Mutational analysis of a nanobody against Campylobacter phosphohistidine phosphatase

The starting design was a 123-residue nanobody modelled against a phosphohistidine phosphatase from Campylobacter, with its CDR3 lying along a target strand and its CDR1 and CDR2 against neighbouring loops. All structures were computed, and every statement about binding rests on a prediction for the interface, not on a measurement.

Target sequence, possibly a single domain: MKKIYFIRHAKAAQKDYENDFERDLNERGKKDLALMCDRLKKHKVRVDTIFSSPAKRCAKTANKMADAVKFKGKIEFVDMFYEASVSDMLEFIRELDDKLNSVFIVSHNDTITEICELLSDAAIGNIPTCGIFCIEFESPFKNIKEHENRALFFDYPKKHKKD

Starting nanobody: EVQLLESGGGEVQPGGSLRLSCAASGFTDDTIGQSWYRQAPGKQREWVSVIKNNGDTYYAESVKGRFTISRDNAKNTLYLQMSSLRAEDTAVYYCVRRTSSEYDGTTYFEDYWGQGTLVTVKP

This is the structural model for those sequences.
């Protein structure tokens, strides 16, 4: 069984930044990330490798989540994620090493939501910032099909906040 | 006490049509997708079609243009309209319901499978 955890970066600054690539997490994003890291620990999520966009908001999200899941390797930063289309992301997934069984992909909307809906057997509408959506499938990554991969779980910060 | 009951299988001539139904009962969780799978004798089970919770429909390449998935939410029933049937469509057809539930704030997804209905396309 193979698993892909699709992760949208935590909330970043919406103003007062010099360039988009260097946009840092805002205070809400940092709180949400801490919360979602605790969720990953609680469910004892483990992963063979982590792929992330190199944008600061993705890198910081990926680094904290790597700690939370006790990931010992190096995070692989994938430059193309910063502006990837859905088809670029699908091609990336199909080229993954089949020795991998469980991977994180940390990236940006709208593409992260679009690839989830292309691949999974569920429609989720949108992945909120710091949201985690997991699919499962039996085929090699090369042979991953569209729309038939089992949605396993979906979690995001707003589900755990008091009003 | 959840149940999925397929019906509408039978024997049909090549080029013929059948309509499969899957009546659901006992489900209290939200449905996120409903699917048909099939398994021919001695072969692996294969995905046929899905209708997702937003109403979008998708098909395996081998049945595209010949099969139509639909649902009646008021009757809690899933359908598969099959036309232009071929010998290779002979299989046991299963309906599958994907539900979501929440545990400690996380949404989890579950599978429920019917017992299947046999479709035989005569040589």
């Amino acid at each position: 069984m193979k698993k892909i955890y699709f992760i949208r970066h935590a909330k970043a600054a919406q103003k007062d930044y010099e360039n988009d690539f260097e946009r840092d997490l805002n205070e809400r994003g940092k709180k949400d990330l801490a919360l979602m890291c605790d969720r990953l620990k609680k469910h004892k999520v483990r992963v063979d490798t982590i792929f992330s966009s190199p944008a600061k908001r993705c890198a910081k999200t990926a680094n904290k989540m790597a700690d939370a899941v006790k990931f010992k390797g190096k995070i692989e930063f994938v430059d193309m994620f910063y502006e990837a289309s859905v088809s670029d992301m699908l091609e990336f997934i199909r080229e993954l090493d089949d020795k991998l069984n469980s991977v994180f992909i940390v990236s940006h909307n709208d593409t992260i939501t679009e690839i989830c809906e292309l691949l999974s057997d569920a429609a989720i509408g949108n992945i909120p910032t710091c949201g985690i959506f997991c699919i499962e499938f039996e085929s090699p990554f090369k042979n991953i099909k569209e729309h038939e991969n089992r949605a396993l779980f979906f979690d995001y910060p707003k589900k755990h906040k008091k009003d | 006490e959840v149940q999925l009951l397929e019906s509408g299988g039978g024997e049909v001539q090549p080029g013929g049509s059948l309509r499969l139904s899957c009546a659901a009962s006992g489900f209290t969780d939200d449905t996120i997708g409903q699917s048909w799978y099939r398994q021919a004798p001695g072969k692996q089970r294969e995905w046929v079609s899905v209708i997702k919770n937003n109403g979008d429909t998708y098909y395996a390449e081998s049945v595209k243009g010949r099969f139509t998935i639909s649902r009646d939410n008021a009757k809690n029933t899933l359908y598969l309209q099959m036309s232009s049937l071929r010998a290779e469509d002979t299989a046991v057809y299963y309906c599958v319901r994907r539900t979501s539930s929440e545990y400690d704030g996380t949404t989890y997804f579950e599978d429920y499978w019917g017992q299947g209905t046999l479709v035989t396309v005569k040589p």

Residues are numbered sequentially along each chain, not by an antibody scheme. In CDR3, T107 and F109 paired their backbones with target F154 and L152, and the F109 ring lay among target F133 and A151 to F154. Around this core, binder R98, E102 and D111 formed salt bridges with target D121, K159 and R150 respectively, as did binder D104 with target R39 and K42. At the loops, binder I32 rested on target A122, framework W47 on target E148, and binder K52 and Y58 on target H147.

The first variant carried E102I in CDR3, and prediction placed it level with the starting design. The glutamate had formed a salt bridge with target K159, which isoleucine only grazed. That ion pair apparently contributed little, as is common for exposed charges, and the starting design was retained.

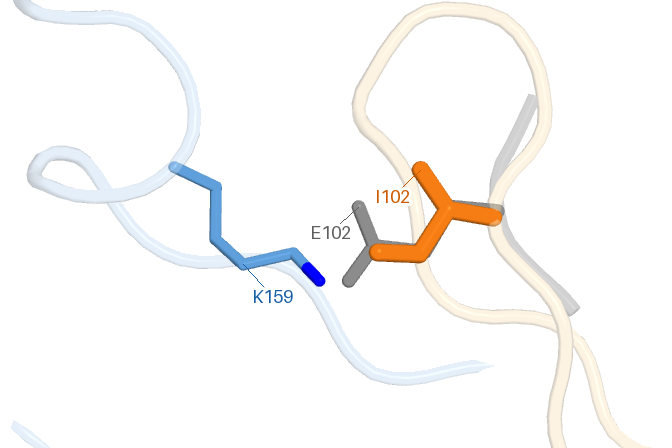
E102I beside target K159, with the old side chain in gray, the new one in orange and the target in blue. Each close-up shows one of several predicted models, with close polar atoms joined by dashes; the description keeps to bonds found in a majority of the models.

Carrying V50W in CDR2 with D104E and T106A in CDR3, the binder was predicted to interact far more weakly than the starting design. V50 had lain at the fringe of target H147, D104 had paired with target R39 and K42, and T106 had hydrogen-bonded to target R39 and D155. The variant could not be placed reliably, so its contacts offered no explanation, although a bulky tryptophan may have been hard to accommodate.

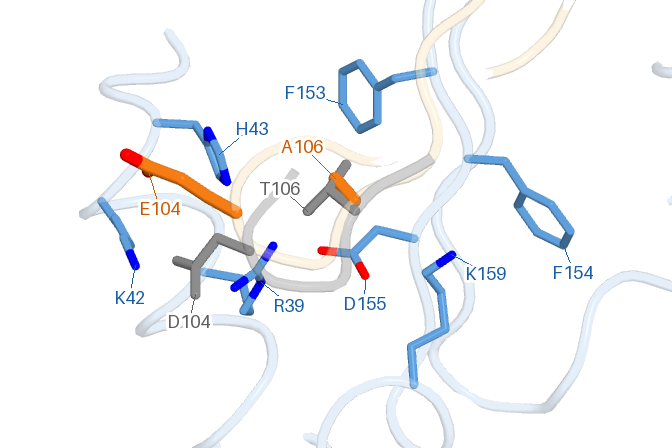
T106A and D104E near target R39, K42, F153 and D155.

The predicted result of K52R in CDR2 with G105N in CDR3 was much poorer binding. K52 had donated hydrogen bonds to the backbone of target E117 and S120 and also bonded to target H147, whereas G105 had hardly met the target. No dependable complex emerged. The broad guanidinium of arginine may fit badly where a compact ammonium group sat, but the pair of mutations left the cause open.

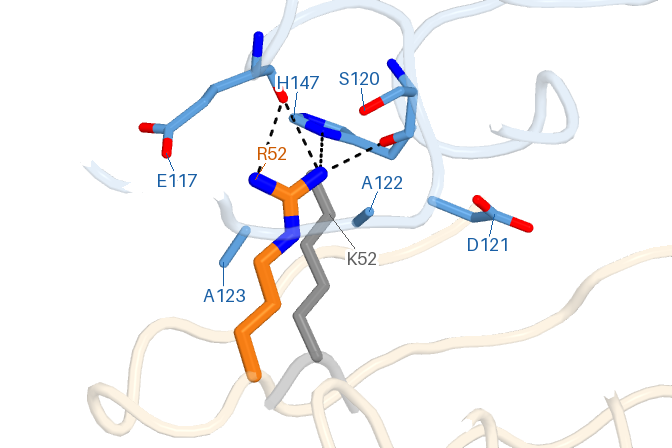
K52R among target E117, S120 to A123 and H147.

Computationally, the binder carrying K52G and Y108K bound very unfavourably compared with the starting design. Glycine removed the side chain that had reached the target loops, while lysine replaced a CDR3 ring that had lain on target F153 and hydrogen-bonded to target H43. Either loss could have mattered, and the model settled on no convincing arrangement.

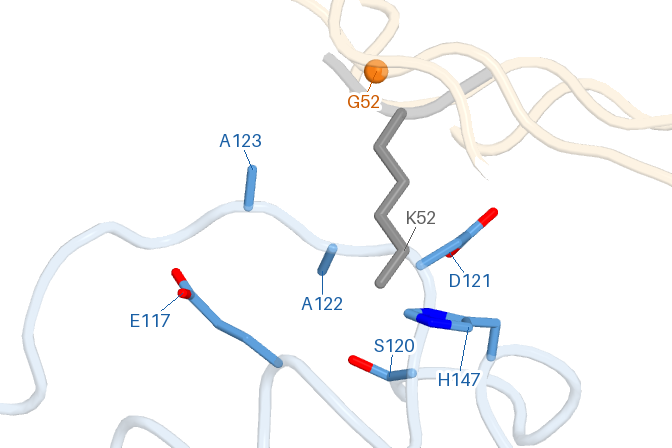
K52G with target E117, S120, A123 and H147.

For predicted binding, Y58N with Y108R was very harmful. Both mutations exchanged a ring for a polar side chain, at positions that had covered target H147 and F153 respectively. Lost aromatic packing was a plausible cause, but the variant's placement was too uncertain to show it.

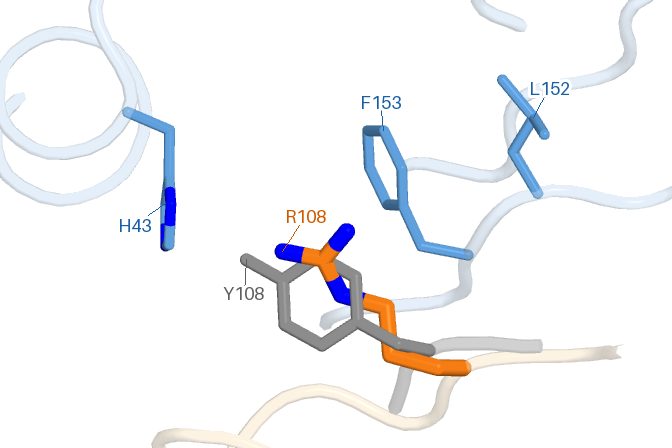
Y108R beside target H43, L152 and F153.

Modelling placed the CDR3 combination Y103W, T106Y and Y108I below the starting design. Binder W103 and Y106 both gained packing against target H43, but Y106 bonded to the backbone of target R39 in place of the threonine's bonds to target R39 and D155. Binder I108 lost the tyrosine's hold on target H43 and F153, and binder D104 lost its salt bridge to target R39. The added bulk seemingly did not repay these losses.

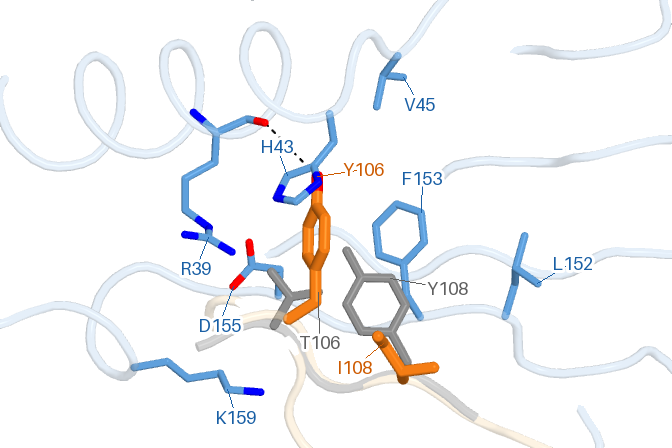
T106Y and Y108I near target R39, H43, L152, F153 and D155.

With T106R alone, the modelled interaction was weaker than that of the starting design. Arginine lay against target H43 and F153 and formed a salt bridge with target D155, but it gave up the threonine's hydrogen bond to target R39 and brought a positive charge close to that residue. Binder Y108 also lost its bond to target H43. Fitting a long, cationic side chain beside the target helix probably cost more than the new ion pair returned.

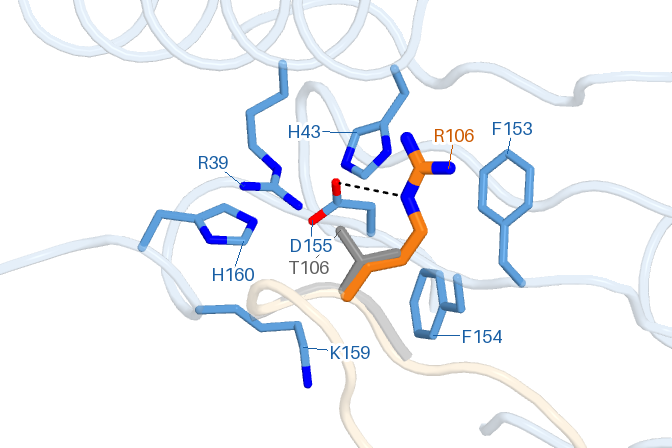
T106R among target R39, H43, F153 and D155.

At the next CDR3 position, T107L left predicted binding essentially unaffected. Leucine kept both the backbone hydrogen bond to target F154 and the packing against that residue, and it replaced the threonine's hydrogen bond to target K159 with a packing contact. The position appeared to work mainly through its backbone, with little need for a hydroxyl group. The starting design remained the best design so far.

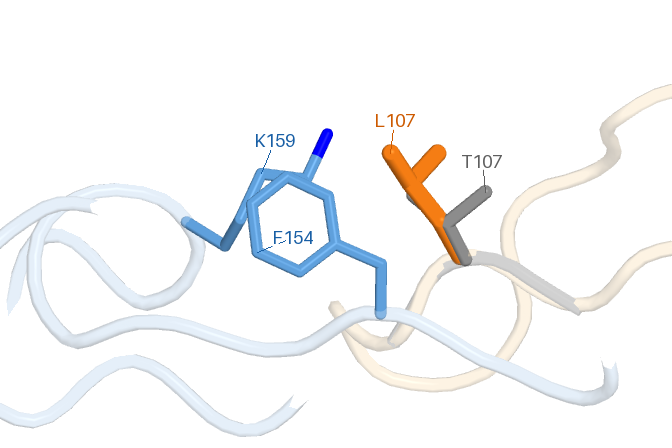
T107L beside target F154 and K159.

Computationally, the binder carrying G33S in CDR1 together with T106R bound favourably compared with the starting design, and it became the best design so far. Glycine had scarcely reached target D121, whereas serine hydrogen-bonded to its backbone. R106 made the same contacts as before, while binder Y108 lost its bond to target H43 and binder D104 its salt bridge to target R39. Since T106R alone had been unfavourable, the gain most likely came from the serine, although both mutations were carried forward.

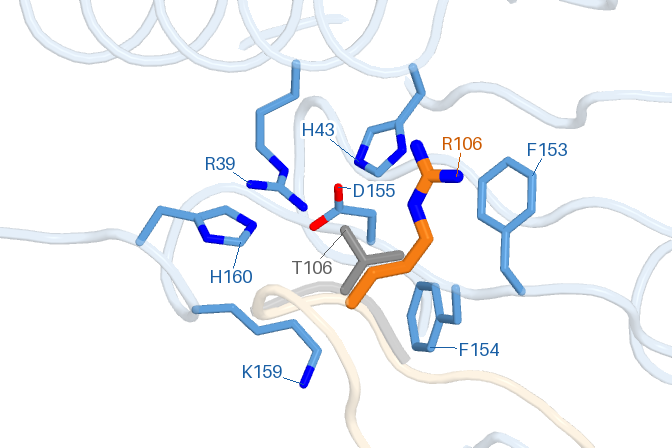
T106R in the double mutant, with target R39, H43, F153 and D155.

For predicted binding, adding S101T in CDR3 was inconsequential. Neither serine nor threonine made a lasting contact with the target, so the extra methyl group presumably had nothing to engage or disturb. The mutation was not kept.

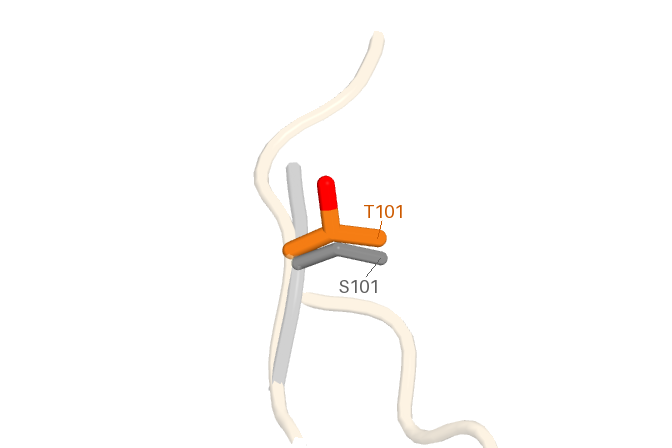
S101T, with no target residue near enough to be drawn.

Prediction placed R98E, in CDR3, far below the best design so far. The arginine had formed a salt bridge with target D121 and a hydrogen bond to the backbone of target A151, despite lying near the like charge of target R150. Glutamate would be expected to repel the aspartate and could not donate a hydrogen bond to a backbone carbonyl. This explanation rested on the earlier contacts, because the variant itself had no trustworthy position on the target.

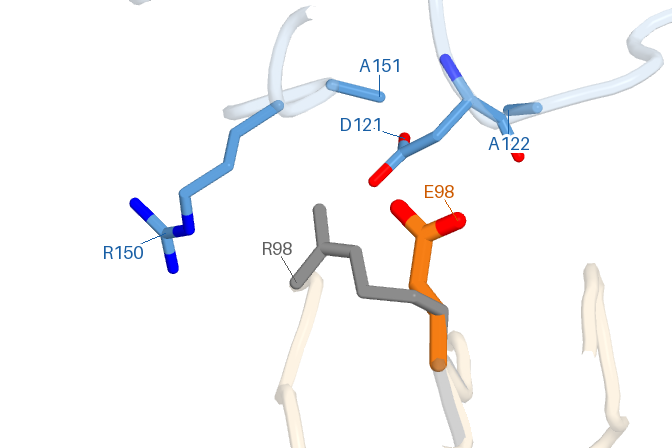
R98E, superimposed on the earlier design's pose, with target D121, A122, R150 and A151.

Carrying R106I and T107D, the binder formed a modelled interaction that roughly matched that of the best design so far. Isoleucine still lay against target H43, F153 and D155, shedding both the salt bridge to D155 and the repulsion from target R39. Aspartate preserved the backbone pairing with target F154 and added a salt bridge to target K159. Elsewhere, binder N53 gained a hydrogen bond to the backbone of target A123, and binder D104 came to bond with and rest on target H43. The contacts did not explain why these additions brought no net benefit, and neither mutation was retained.

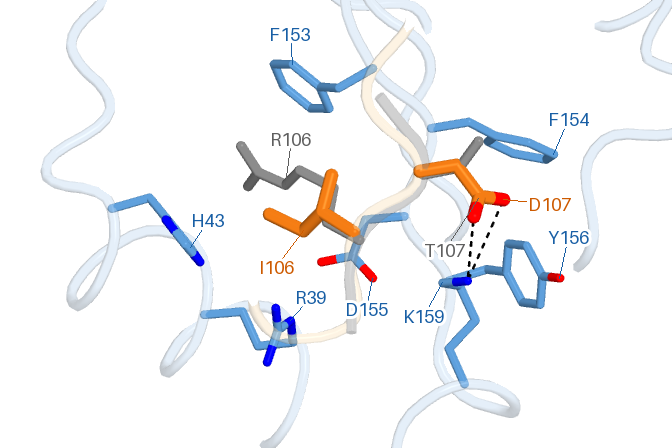
R106I and T107D near target R39, H43, F153 to D155 and K159.

Combining E102I and T107L with the reversion R106T gave improved predicted binding. The restored threonine hydrogen-bonded to target R39, H43 and D155, and binder Y108 recovered its bond to target H43. Binder I102 gave up the salt bridge to target K159, while L107 kept the backbone pairing and packing with target F154. E102I and T107L had each been neutral in the starting design, where T106R had been harmful, so removal of the arginine was a plausible source of the gain, though this variant did not isolate it. It became the best design so far, differing from the start by G33S, E102I and T107L.

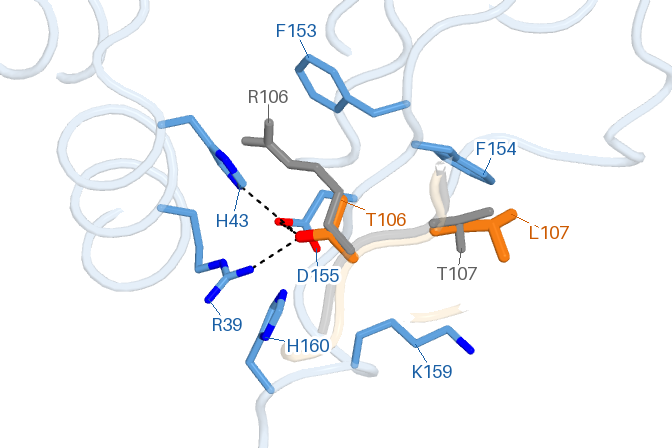
R106T and T107L with target R39, H43, F153 to D155 and K159.

In the model, the binder carrying Y103D, D104F and T106R bound unfavourably compared with that design. Position 103 made no stable contact with the target as either tyrosine or aspartate. Phenylalanine at 104 kept the backbone hydrogen bond to target R39 but lost the salt bridges to target R39 and K42. Arginine at 106 bonded to target H43 but lacked the threonine's bonds to target R39 and D155. Removing an acid and adding a large basic residue probably suited this positively charged helix poorly, although the individual effects could not be separated.

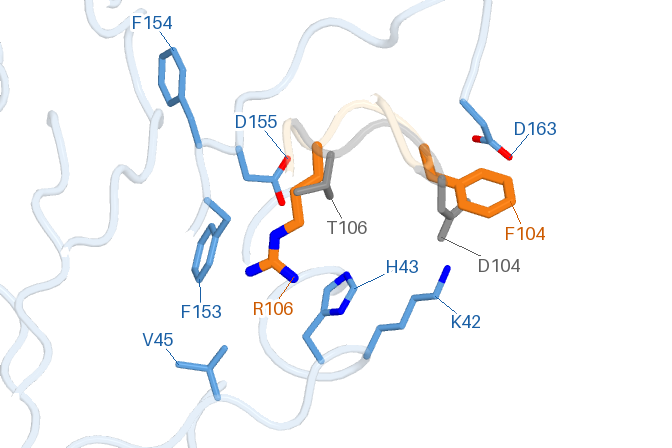
T106R and D104F near target K42, H43, F153 and D155.

For predicted binding, R98K was beneficial, and it was carried forward into a new best design so far. Lysine kept the salt bridge with target D121 and the hydrogen bond to the backbone of target A151, and it also packed against A151. It remained near target R150. The changes elsewhere looked unhelpful, since binder D111 came close to the like charge of target D121, and the D104 backbone and T106 of the binder each lost a hydrogen bond to target R39. The slimmer cation may simply have fitted better between target D121 and A151. Together with R98E, the result suggested that both charge and shape mattered here.

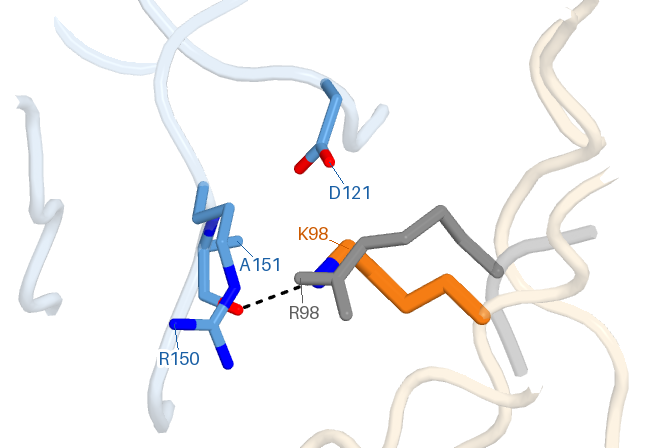
R98K among target D121, R150 and A151.

Modelling placed T106A level with the best design so far. Alanine touched only target D155, giving up the threonine's hydrogen bonds to target H43 and D155 and its packing on target H43 and F153. Binder Y108 also lost its contacts with target H43, while the backbone of binder D104 regained its bond to target R39. The threonine's hydrogen bonds thus appeared dispensable, which suggested that the earlier trouble with arginine had come from its bulk or charge. It also made T106A an unlikely sole cause of the large loss seen alongside V50W and D104E. Threonine was retained.

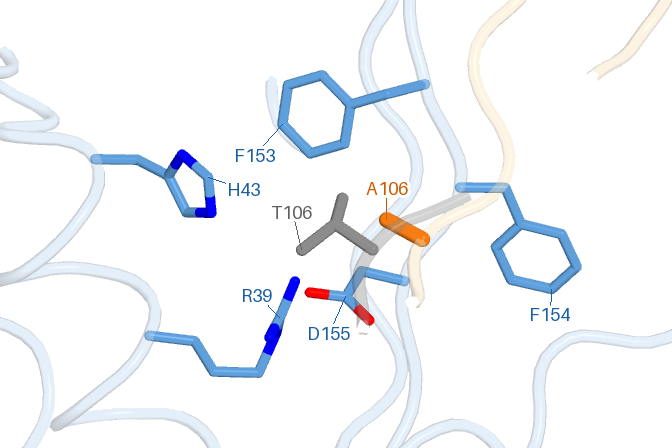
T106A with target R39, H43, F153 and D155.

With K52G and Y58L in CDR2, the predicted interaction was far weaker than that of the best design so far. K52 had been hydrogen-bonded to target H147 and to the backbone of target E117 and S120, with its side chain lying along target D121 to A123, and Y58 had rested on target H147. No reliable complex was obtained. Every variant altering either position had now fared very badly, which pointed to this patch as an anchor, although neither residue was ever mutated alone.

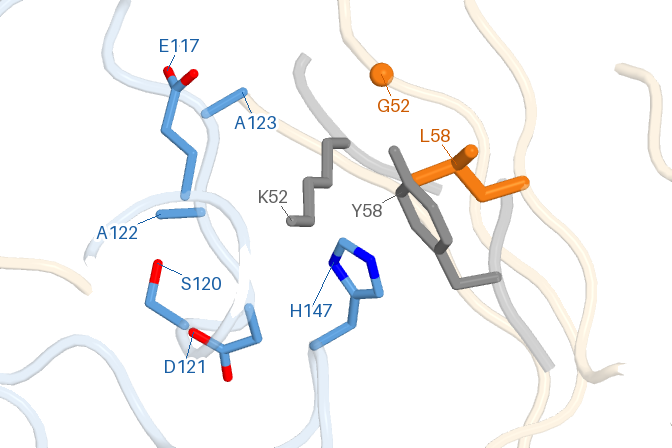
K52G and Y58L near target E117, S120 to A123 and H147.

On its own, G105N left predicted binding about the same. The glycine backbone had hydrogen-bonded to target R39, whereas asparagine lay against that residue and bonded to the backbone of target H160. Binder D104 also gained packing on target K42. The exchange seemed roughly even, and glycine was kept. This tolerance suggested that K52R had been the damaging partner when the two were combined, although that variant had been built on the starting design.

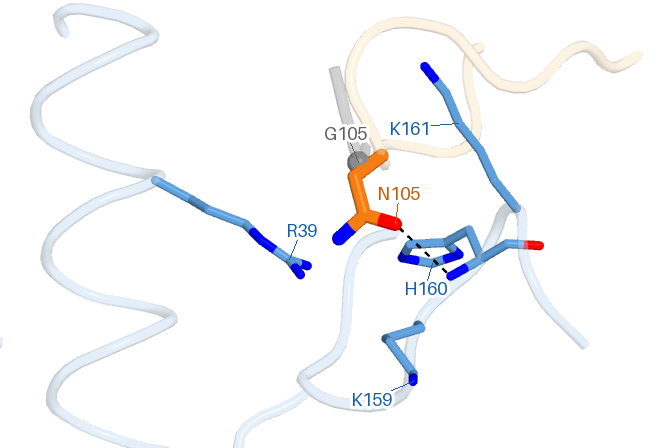
G105N beside target R39, K159, H160 and K161.

The best design overall carried G33S, R98K, E102I and T107L. It was predicted to bind far better than the starting design, and its interface was modelled with confidence.

Final nanobody: EVQLLESGGGEVQPGGSLRLSCAASGFTDDTISQSWYRQAPGKQREWVSVIKNNGDTYYAESVKGRFTISRDNAKNTLYLQMSSLRAEDTAVYYCVRKTSSIYDGTLYFEDYWGQGTLVTVKP

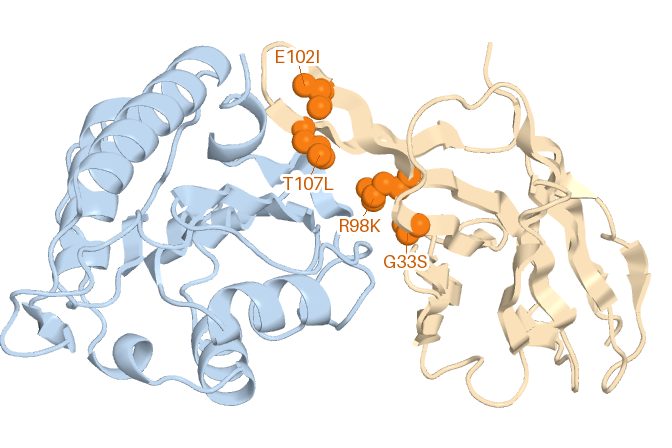
The final complex, with the target in pale blue, the binder in pale orange and the side chains that differ from the start as orange spheres.

Taken together, the predictions favoured a binder that held both the target strand from A151 to F154 and the loop around target D121. The clearest gains came at that loop, from a serine at binder position 33 that bonded to the backbone of target D121 and a cation at position 98 that paired with its side chain. Lysine was preferred to arginine at 98, and glutamate was strongly disfavoured. Nearby, the predictions favoured keeping binder K52 and Y58 against target H147, and along the strand they favoured keeping the ring of binder Y108 on target F153, although the evidence for all three came from combined mutations. Binder F109 lay at the centre of the strand contact but was never varied.

The rest of CDR3 allowed more freedom. Position 107 accepted threonine or leucine, and aspartate in one combination, always with its backbone paired to target F154. Position 106 was best served by a small residue such as threonine or alanine, and an aspartate at 104 appeared worth keeping opposite target R39 and K42. The single mutations at 101, 102 and 105 made little difference, and salt bridges to target K159 brought no evident advantage. The changes to avoid, on these predictions, were reversal of the charge at 98, disruption of the lysine and tyrosine of CDR2, loss of the ring at 108, and a large, positively charged side chain at 106.